The target is the Bacillota antitoxin YxxD, possibly just one domain of it: MEVGYGFLKSKVDNINRIMDPESVLDFRLRQYDFEFYPDIEIYNQFEDDKLVFFEANEVALLSIGFAAENKGKIYYYDKEIAPNLVEFLERLMEDDTFYYDLI

The starting binder is a nanobody, numbered sequentially along its chain: QVQLQESGGGLVQAGGSLRLSCAASGSLDLVLNEGWYRQAPGKQRELVAAIDVLDNTDYANSVKGRFTISRDNAANTVYLQMNSLKPEDTAVYYCNVFYLGGSYSTEDYWGQGTQVTVSS

Co-folded model of the target and the binder:
């Protein structure tokens, strides 16, 4: 499966933005657009082994694991919502609220 | 598309040293995790050493204190310094890169492997 950055369609007014790699790194480093991002410090405790990469809606940002043990898994905070990016995107395309009960 | 080129393997006597290199070509927007795995005949591939985007390292217990992973981000190259080699280290060593990039988002890439043989 090949996907690019940008906004995916939503049936429920979600943002559904896959962040480009530069934005992913800027978020982690609190740089540029993310210097004053509201409530960004909530994610501090989850970023030792995960990177925020996806803006789901106004309140939920999703992360991808980068440690050997959680590599590629998709999270909200410390809660796994999909085993990898491919499955996450496939489920999202079917129903972009599929993970709401998990978060 | 990323291509990985491994080098530095070979035959060495027990107690010797080797340095493996893995150079990545192509556009790597953000490397999340990279490292080395090995597979001996009749065994499953196992992690040897990895380094993540935050410079945290992880080593198999059998190589701690003897092997050191490092990287040169400017050269897109990861290294494995192997000291005090033992016959039990004999295996094919594979480079692995997990990265976040353009239209491929996240994928594991593997090198073709390099043979390390440690003689008694």

Every structure and effect on binding below is a computed prediction, presumably a reasonable guess, and none has been measured.

## Round 1: F98E

F98, in the binder's CDR3, rests against target K71 and G72. Predicted affinity after F98E stands far below that of the starting design, which remains the current lead.

The variant cannot be placed reliably on the target. Glutamate next to a lysine looks attractive on paper, but the ring probably supplies a broad nonpolar surface that a carboxylate cannot replace.

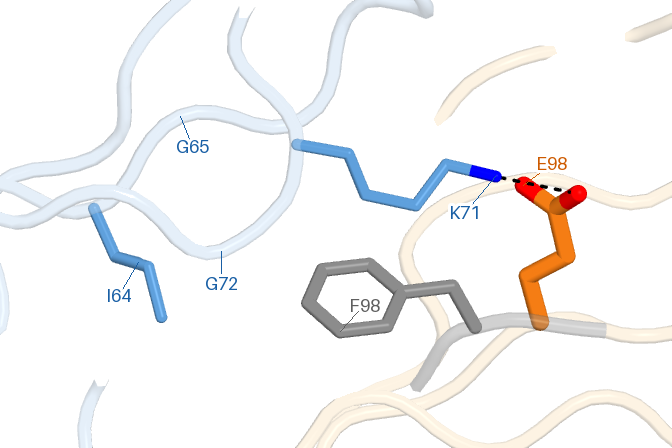
F98E beside target I64, G65, K71 and G72, with the old side chain gray, the new one orange and target residues blue. In every panel, a dashed line is a polar contact in that particular model; the text counts only contacts that most of the models share.

## Round 2: S105N

S105, further along CDR3, only grazes target L85. Relative to the current lead, S105N makes the modelled interaction neither stronger nor weaker, and it is not kept.

The asparagine finds no consistent partner, and binder L54 loses touch with target D48. The serine presumably contributes little, so another small polar residue costs little.

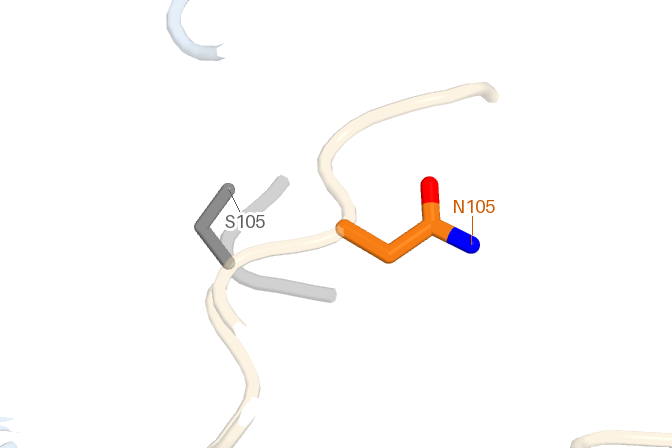
S105N, with the old binder overlaid on the new pose and no target residue near enough to draw.

## Round 3: V53L+G102R+S103D

V53 in CDR2 leans on target F66. In CDR3, the G102 backbone hydrogen-bonds to target Y5, and S103 brushes target E2 and V3. With V53L+G102R+S103D, the binder's predicted grip stays about as it was, so the current lead is unchanged.

The leucine adds a contact with target L51, and the arginine lies against Y5 without the hydrogen bond. The aspartate only skims E2, while binder Y104 picks up target G4. Gains and losses may cancel, or each may simply be small.

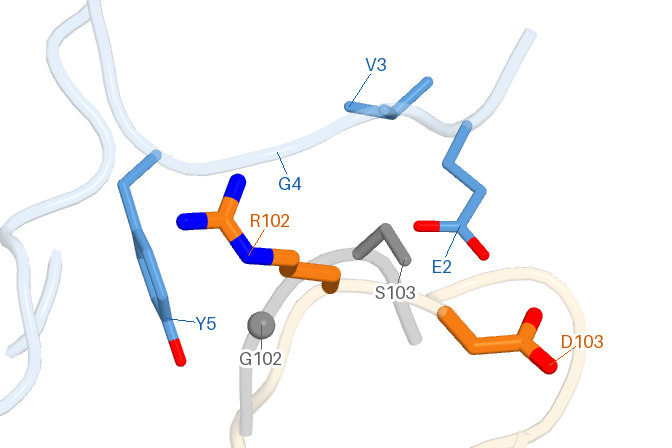
G102R+S103D with target E2, V3, G4 and Y5.

## Round 4: L30F

L30 in CDR1 sits against V24 and L25 on a target helix. The L30F variant is predicted to engage the target less strongly than the current lead does, and it is dropped.

The ring touches target P21, V24 and L51, but leaves L25. Three other binder residues also lose partners: D29 comes off target P21, L32 off F66 and L54 off D48. The likely reading is that the bulkier side chain fits only by displacing its neighbors.

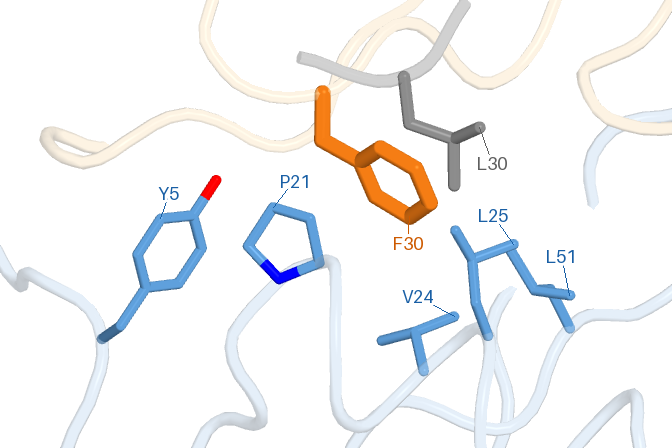
L30F among target Y5, P21, V24, L25 and L51.

## Round 5: D52W

D52 in CDR2 lies against target F66. If D52W is made, the binder is expected to bind far worse, so the starting design still leads.

No dependable pose emerges. A hydrophobic residue would seem a natural partner for phenylalanine, but the large, rigid indole may not fit here.

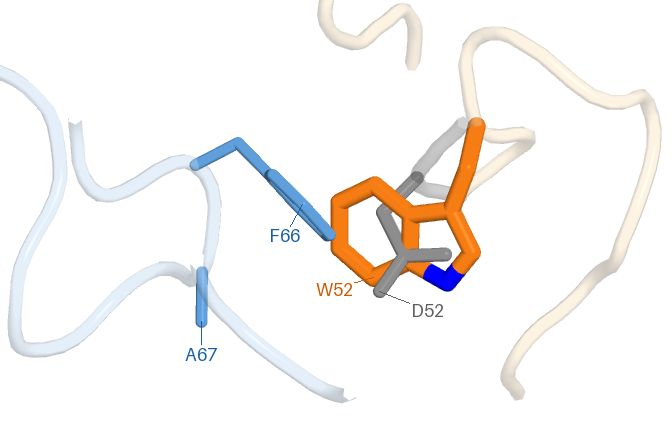
D52W next to target F66 and A67.

## Round 6: D52M+Y104I+S105Y

D52 touches target F66, while in CDR3 Y104 grazes target E2 and V3, and S105 grazes target L85. Against the current lead, the D52M+Y104I+S105Y variant wins on predicted affinity by a wide margin. All three substitutions are carried forward.

Y105 nestles among target V3, Y5, I18, F53 and L85 and hydrogen-bonds to the backbone of M19. M52 covers target F66 and A67, while I104 stays peripheral. Binder L30 gains target P21, although L54 leaves target D48 and F66, and G102 loses its bond to target Y5.

Tyrosine suits a greasy pocket with a backbone polar group in reach, and flexible methionine plausibly suits F66 better than aspartate does. Since the substitutions arrive together, none can be given the credit alone.

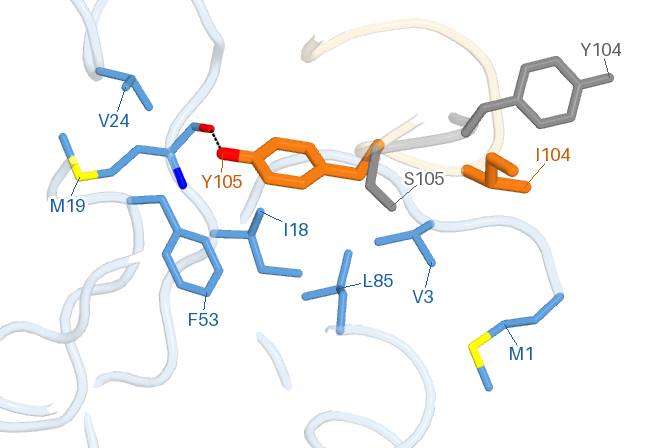
Y104I+S105Y with target M1, V3, I18, M19, V24, F53 and L85.

## Round 7: D108S

D108 in CDR3 lies alongside target K71 and forms a salt bridge with it. Computed affinity after D108S falls well below that of the current lead, and the aspartate stays.

The serine makes no lasting contact. Binder N33 now touches K71, and Y105 slips off target V3. Serine is short and uncharged, so the lost ion pair is the most likely cause.

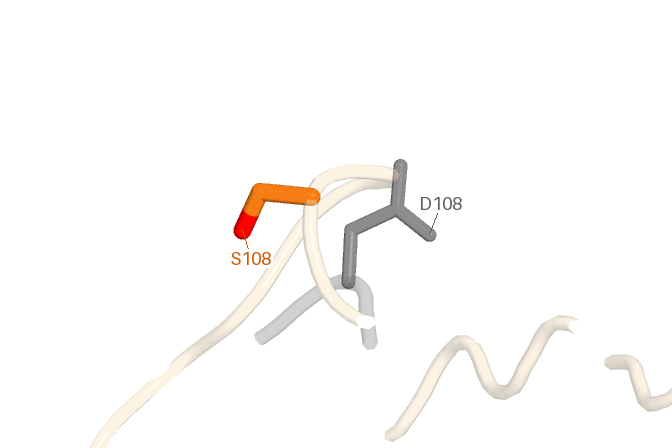
D108S, with the previous binder superimposed on the new pose and no target residue within drawing range.

## Round 8: D29Q+L32F+F98Y

In CDR1, D29 meets target P21, and L32 meets target L51 and F66. Binder F98 rests on target K71 and G72. Relative to the current lead, D29Q+L32F+F98Y makes the predicted interaction much weaker, and the set is discarded.

There is no trustworthy pose to inspect. All three side chains grow, so crowding is plausible, but the responsible position cannot be identified.

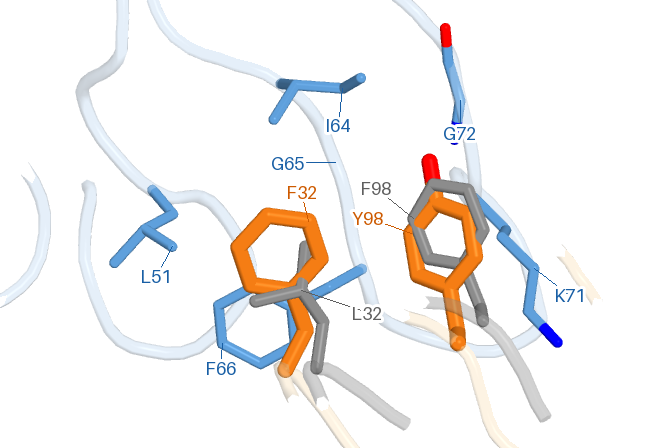
L32F+F98Y near target L51, I64, G65, F66, K71 and G72.

## Round 9: D29G+L100P+Y105N

Binder D29 touches target P21, L100 in CDR3 covers target P21 and V24, and Y105 fills its pocket. The substitutions D29G+L100P+Y105N loosen the binder's modelled grip greatly, and none is kept.

Again the complex has no reliable arrangement. Asparagine gives up the aromatic ring, while glycine and proline both change the shapes a loop can adopt. Any of these could contribute.

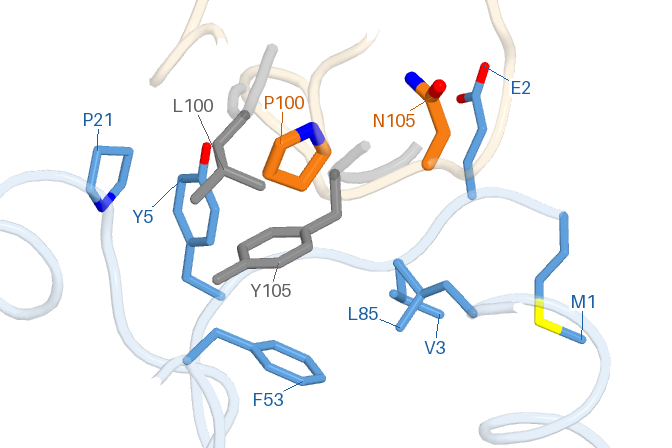
L100P+Y105N with target M1, E2, V3, Y5, P21, F53 and L85.

## Round 10: N96Y

N96, at the base of CDR3, hydrogen-bonds to target K71. The N96Y variant is computed to engage the target less strongly than the current lead, which holds its place.

The tyrosine loses that bond and finds no stable contact in exchange. A compact amide probably sits at the right distance from the lysine's amino group, whereas a long aromatic side chain does not.

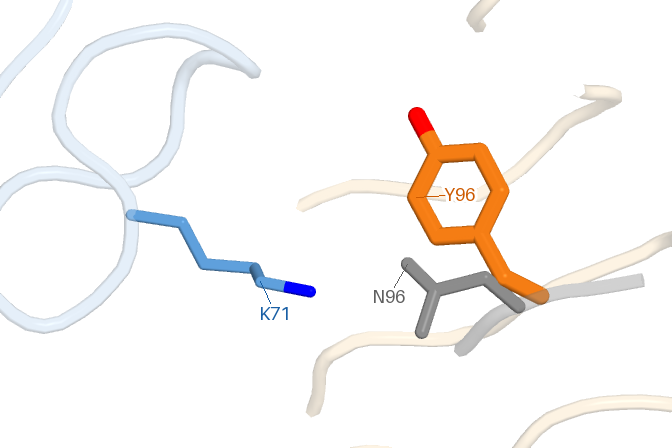
N96Y and target K71.

## Round 11: D29E+L54P+Y105R

Binder D29 contacts target P21, L54 in CDR2 contacts target R28, and Y105 occupies the pocket by target I18 and F53. If D29E+L54P+Y105R is made, the binder is predicted to bind much worse, so the current lead is retained.

The arginine merely skims target E2 and L85, and the glutamate skims Y5 and P21. The proline keeps R28 and adds target L29. Binder I104 gains target V3 and G4, and L30 trades target L25 for V24, but L100 leaves both P21 and V24. A charged side chain is likely unwelcome in the nonpolar pocket, though the other substitutions may share the blame.

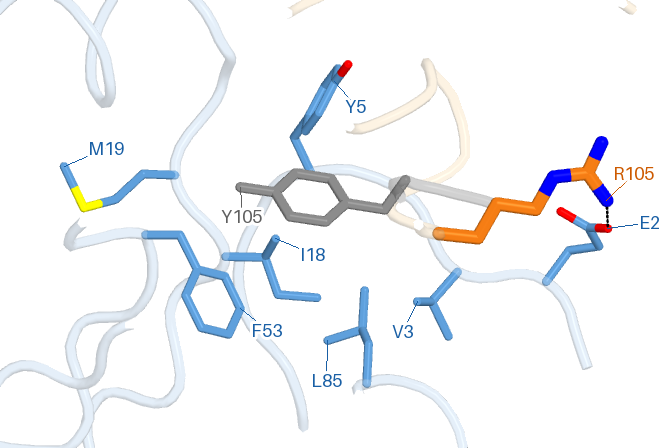
Y105R with target E2, V3, Y5, I18, M19, F53 and L85.

## Round 12: V53M

Binder V53 touches target F66. Against the current lead, the V53M variant wins on predicted affinity and takes over, carrying the round 6 substitutions with it.

The methionine keeps F66 and extends to target L51, while binder L30 shifts from target P21 to V24. A longer, flexible side chain probably fills this nonpolar patch better. Leucine also reaches L51 in round 3 with no net gain, although in a different background and with other substitutions, so reaching it may not be enough.

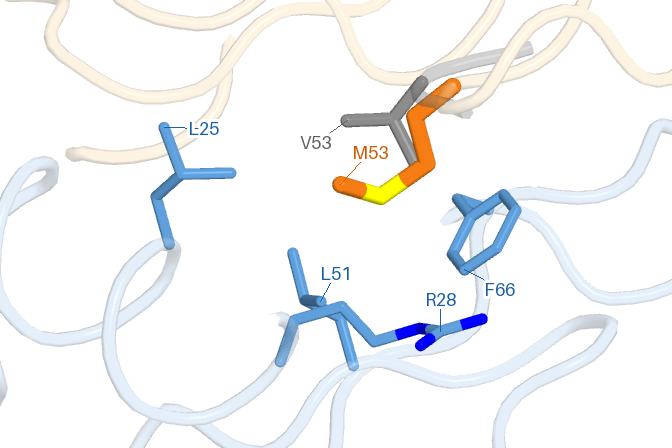
V53M among target L25, R28, L51 and F66.

## Round 13: Y105H

Binder Y105 contacts target V3, Y5, I18, F53 and L85 and bonds to the M19 backbone. Predicted affinity after Y105H stands far below that of the current lead, so tyrosine is kept.

The histidine holds no persistent contact. Binder F98 gains target G72, but D29 loses target P21, M52 loses A67 and M53 loses F66. This single substitution shows how much the modelled complex depends on Y105. Histidine is aromatic too, but probably too short and polar to fill the pocket and reach M19.

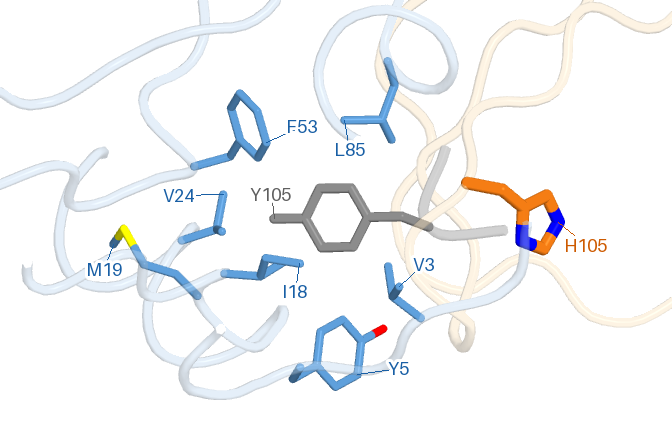
Y105H with target V3, Y5, I18, M19, V24, F53 and L85.

## Round 14: M52F+L100F+D108E

Binder M52 covers target F66 and A67, L100 covers target P21 and V24, and D108 pairs with target K71. Relative to the current lead, M52F+L100F+D108E makes the computed interaction far weaker, and it is set aside.

The variant has no convincing pose. Each substitution preserves hydrophobicity or charge while adding size, which suggests that shape matters at one or more of these positions.

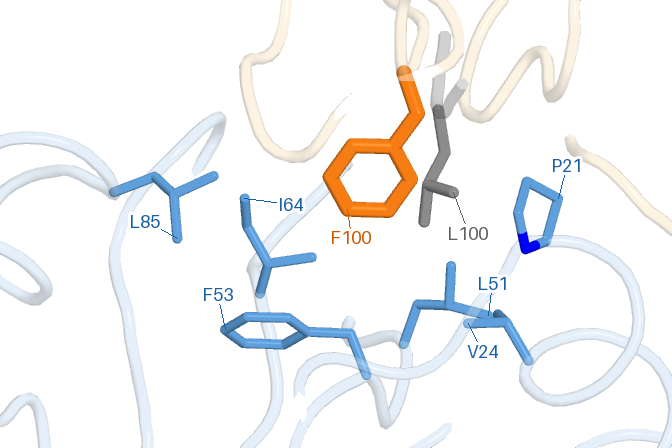
L100F near target P21, V24, L51, F53, I64 and L85.

## Round 15: M53W+S103R+D108W

Binder M53 lies on target L51 and F66, S103 makes a backbone-to-backbone hydrogen bond with target V3, and D108 bridges to target K71. With M53W+S103R+D108W, the binder's predicted grip slackens sharply, and the current lead stays.

The placement is too uncertain to read contacts from. Removing the charge at 108 could be enough, given round 7, so little can be concluded about the other positions.

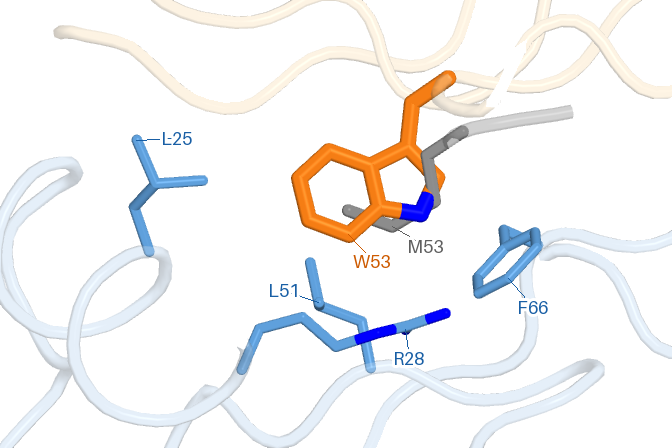
M53W beside target L25, R28, L51 and F66.

## Round 16: L32V+N33S+T106S

In CDR1, L32 contacts target L51 and F66, and N33 hydrogen-bonds to the F66 backbone. T106 in CDR3 rests on target I64. The L32V+N33S+T106S variant is predicted to engage the target much less strongly than the current lead and is not carried forward.

The valine keeps both partners, but S33 loses the hydrogen bond and S106 only brushes target I64 and L85. Binder M52, M53 and L100 each lose a contact. New ones appear, including a hydrogen bond from binder Y37 to target K71, but seem not to compensate. Shortening three side chains together probably leaves the interface underfilled.

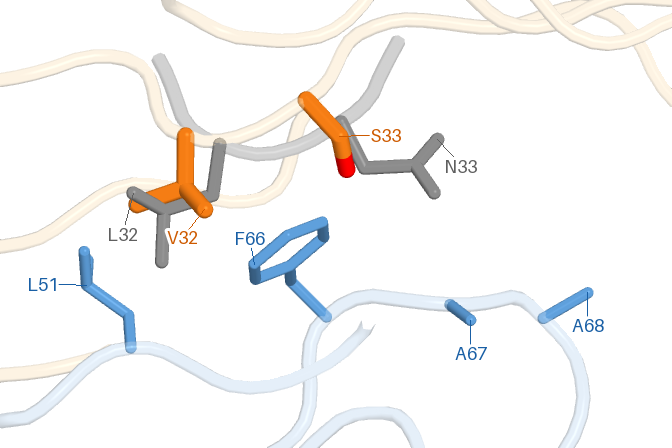
L32V+N33S with target L51, F66, A67 and A68.

## Round 17: M53W+S103H+Y105L

Binder M53 touches target L51 and F66, S103 bonds to the target V3 backbone, and Y105 sits in its pocket. If M53W+S103H+Y105L is made, the binder is expected to bind far worse, leaving the current lead in place.

The tryptophan adds target L25 and R28, and binder F98 gains target G72. However, the histidine loses the backbone bond, and the leucine only grazes target L85. Hydrophobicity alone appears insufficient at 105, and the tryptophan's wider contact does not rescue the combination.

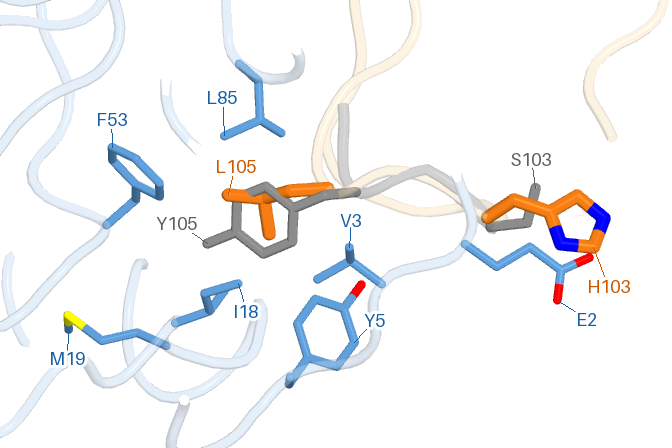
S103H+Y105L with target E2, V3, Y5, I18, M19, F53 and L85.

## Round 18: D29F+M53I+Y105N

Binder D29 lies against target P21, M53 against target L51 and F66, and Y105 reaches in toward target M19. Against the current lead, the D29F+M53I+Y105N variant loses heavily on predicted affinity and is dropped.

The substitutions at 29 and 53 keep their partners, but the asparagine hardly meets target L85. Binder I104 picks up target V3, Y5 and L85, while L100 loses target P21 and T106 loses I64. The vacated pocket is the likeliest cause. Asparagine is probably harmless in round 2 because serine has so little to lose there.

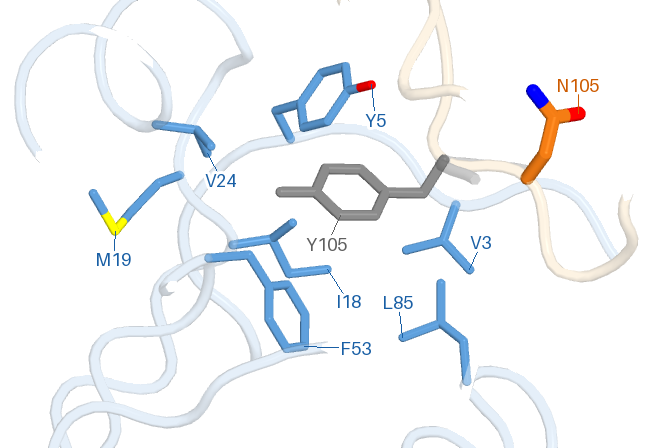
Y105N with target V3, Y5, I18, M19, V24, F53 and L85.

## Round 19: L32I+Y105K+T106A

Binder L32 contacts target L51 and F66, Y105 fills its pocket, and T106 touches target I64. Modelled affinity after L32I+Y105K+T106A stands far below that of the current lead, which is kept.

No credible pose is found. Lysine seems a poor match for the pocket, consistent with every other replacement of Y105, but its effect is not isolated.

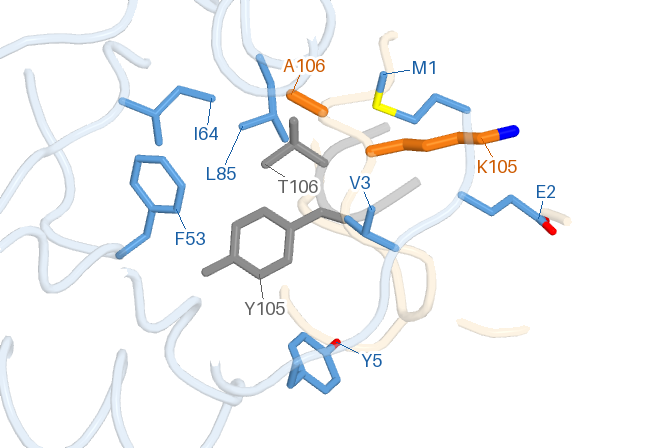
Y105K+T106A with target M1, E2, V3, Y5, F53, I64 and L85.

## What this target wants

The best design is the round 12 variant, D52M+V53M+Y104I+S105Y. It has a confidently modelled interface and is predicted to bind far better than the start.

Its sequence is: QVQLQESGGGLVQAGGSLRLSCAASGSLDLVLNEGWYRQAPGKQRELVAAIMMLDNTDYANSVKGRFTISRDNAANTVYLQMNSLKPEDTAVYYCNVFYLGGSIYTEDYWGQGTQVTVSS

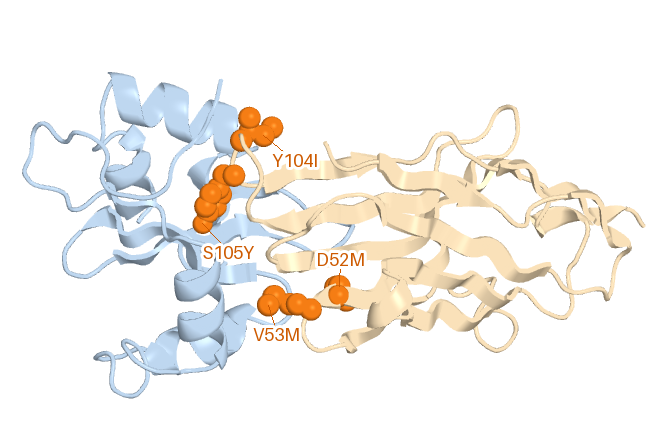
The final complex, with the target pale blue, the binder pale orange and the side chains that differ from the start as orange spheres.

The predictions favor tyrosine at binder position 105, with its ring among target V3, Y5, I18, F53 and L85 and a hydrogen bond to the M19 backbone. Every variant that replaces it fares much worse. Around target K71, they favor an aspartate at 108 for the salt bridge, an asparagine at 96 for the hydrogen bond and a phenylalanine at 98 for nonpolar contact. Single substitutions support each of these positions.

On the patch formed by target L51, F66 and A67, the predictions favor flexible hydrophobic residues: methionine at 53 and, less certainly, at 52. Against the target helix carrying P21, V24 and L25, leucine beats phenylalanine at 30. Binder L32, N33, L100, S103 and T106 also make contacts that seem worth preserving, though they change only in combinations.

The predictions argue against large aromatic rings at 30, 52 and 96, against a carboxylate at 98, and against giving up the charge at 108 or the tyrosine at 105. Extra contacts seem to help only when the new side chain fits and these anchors stay in place.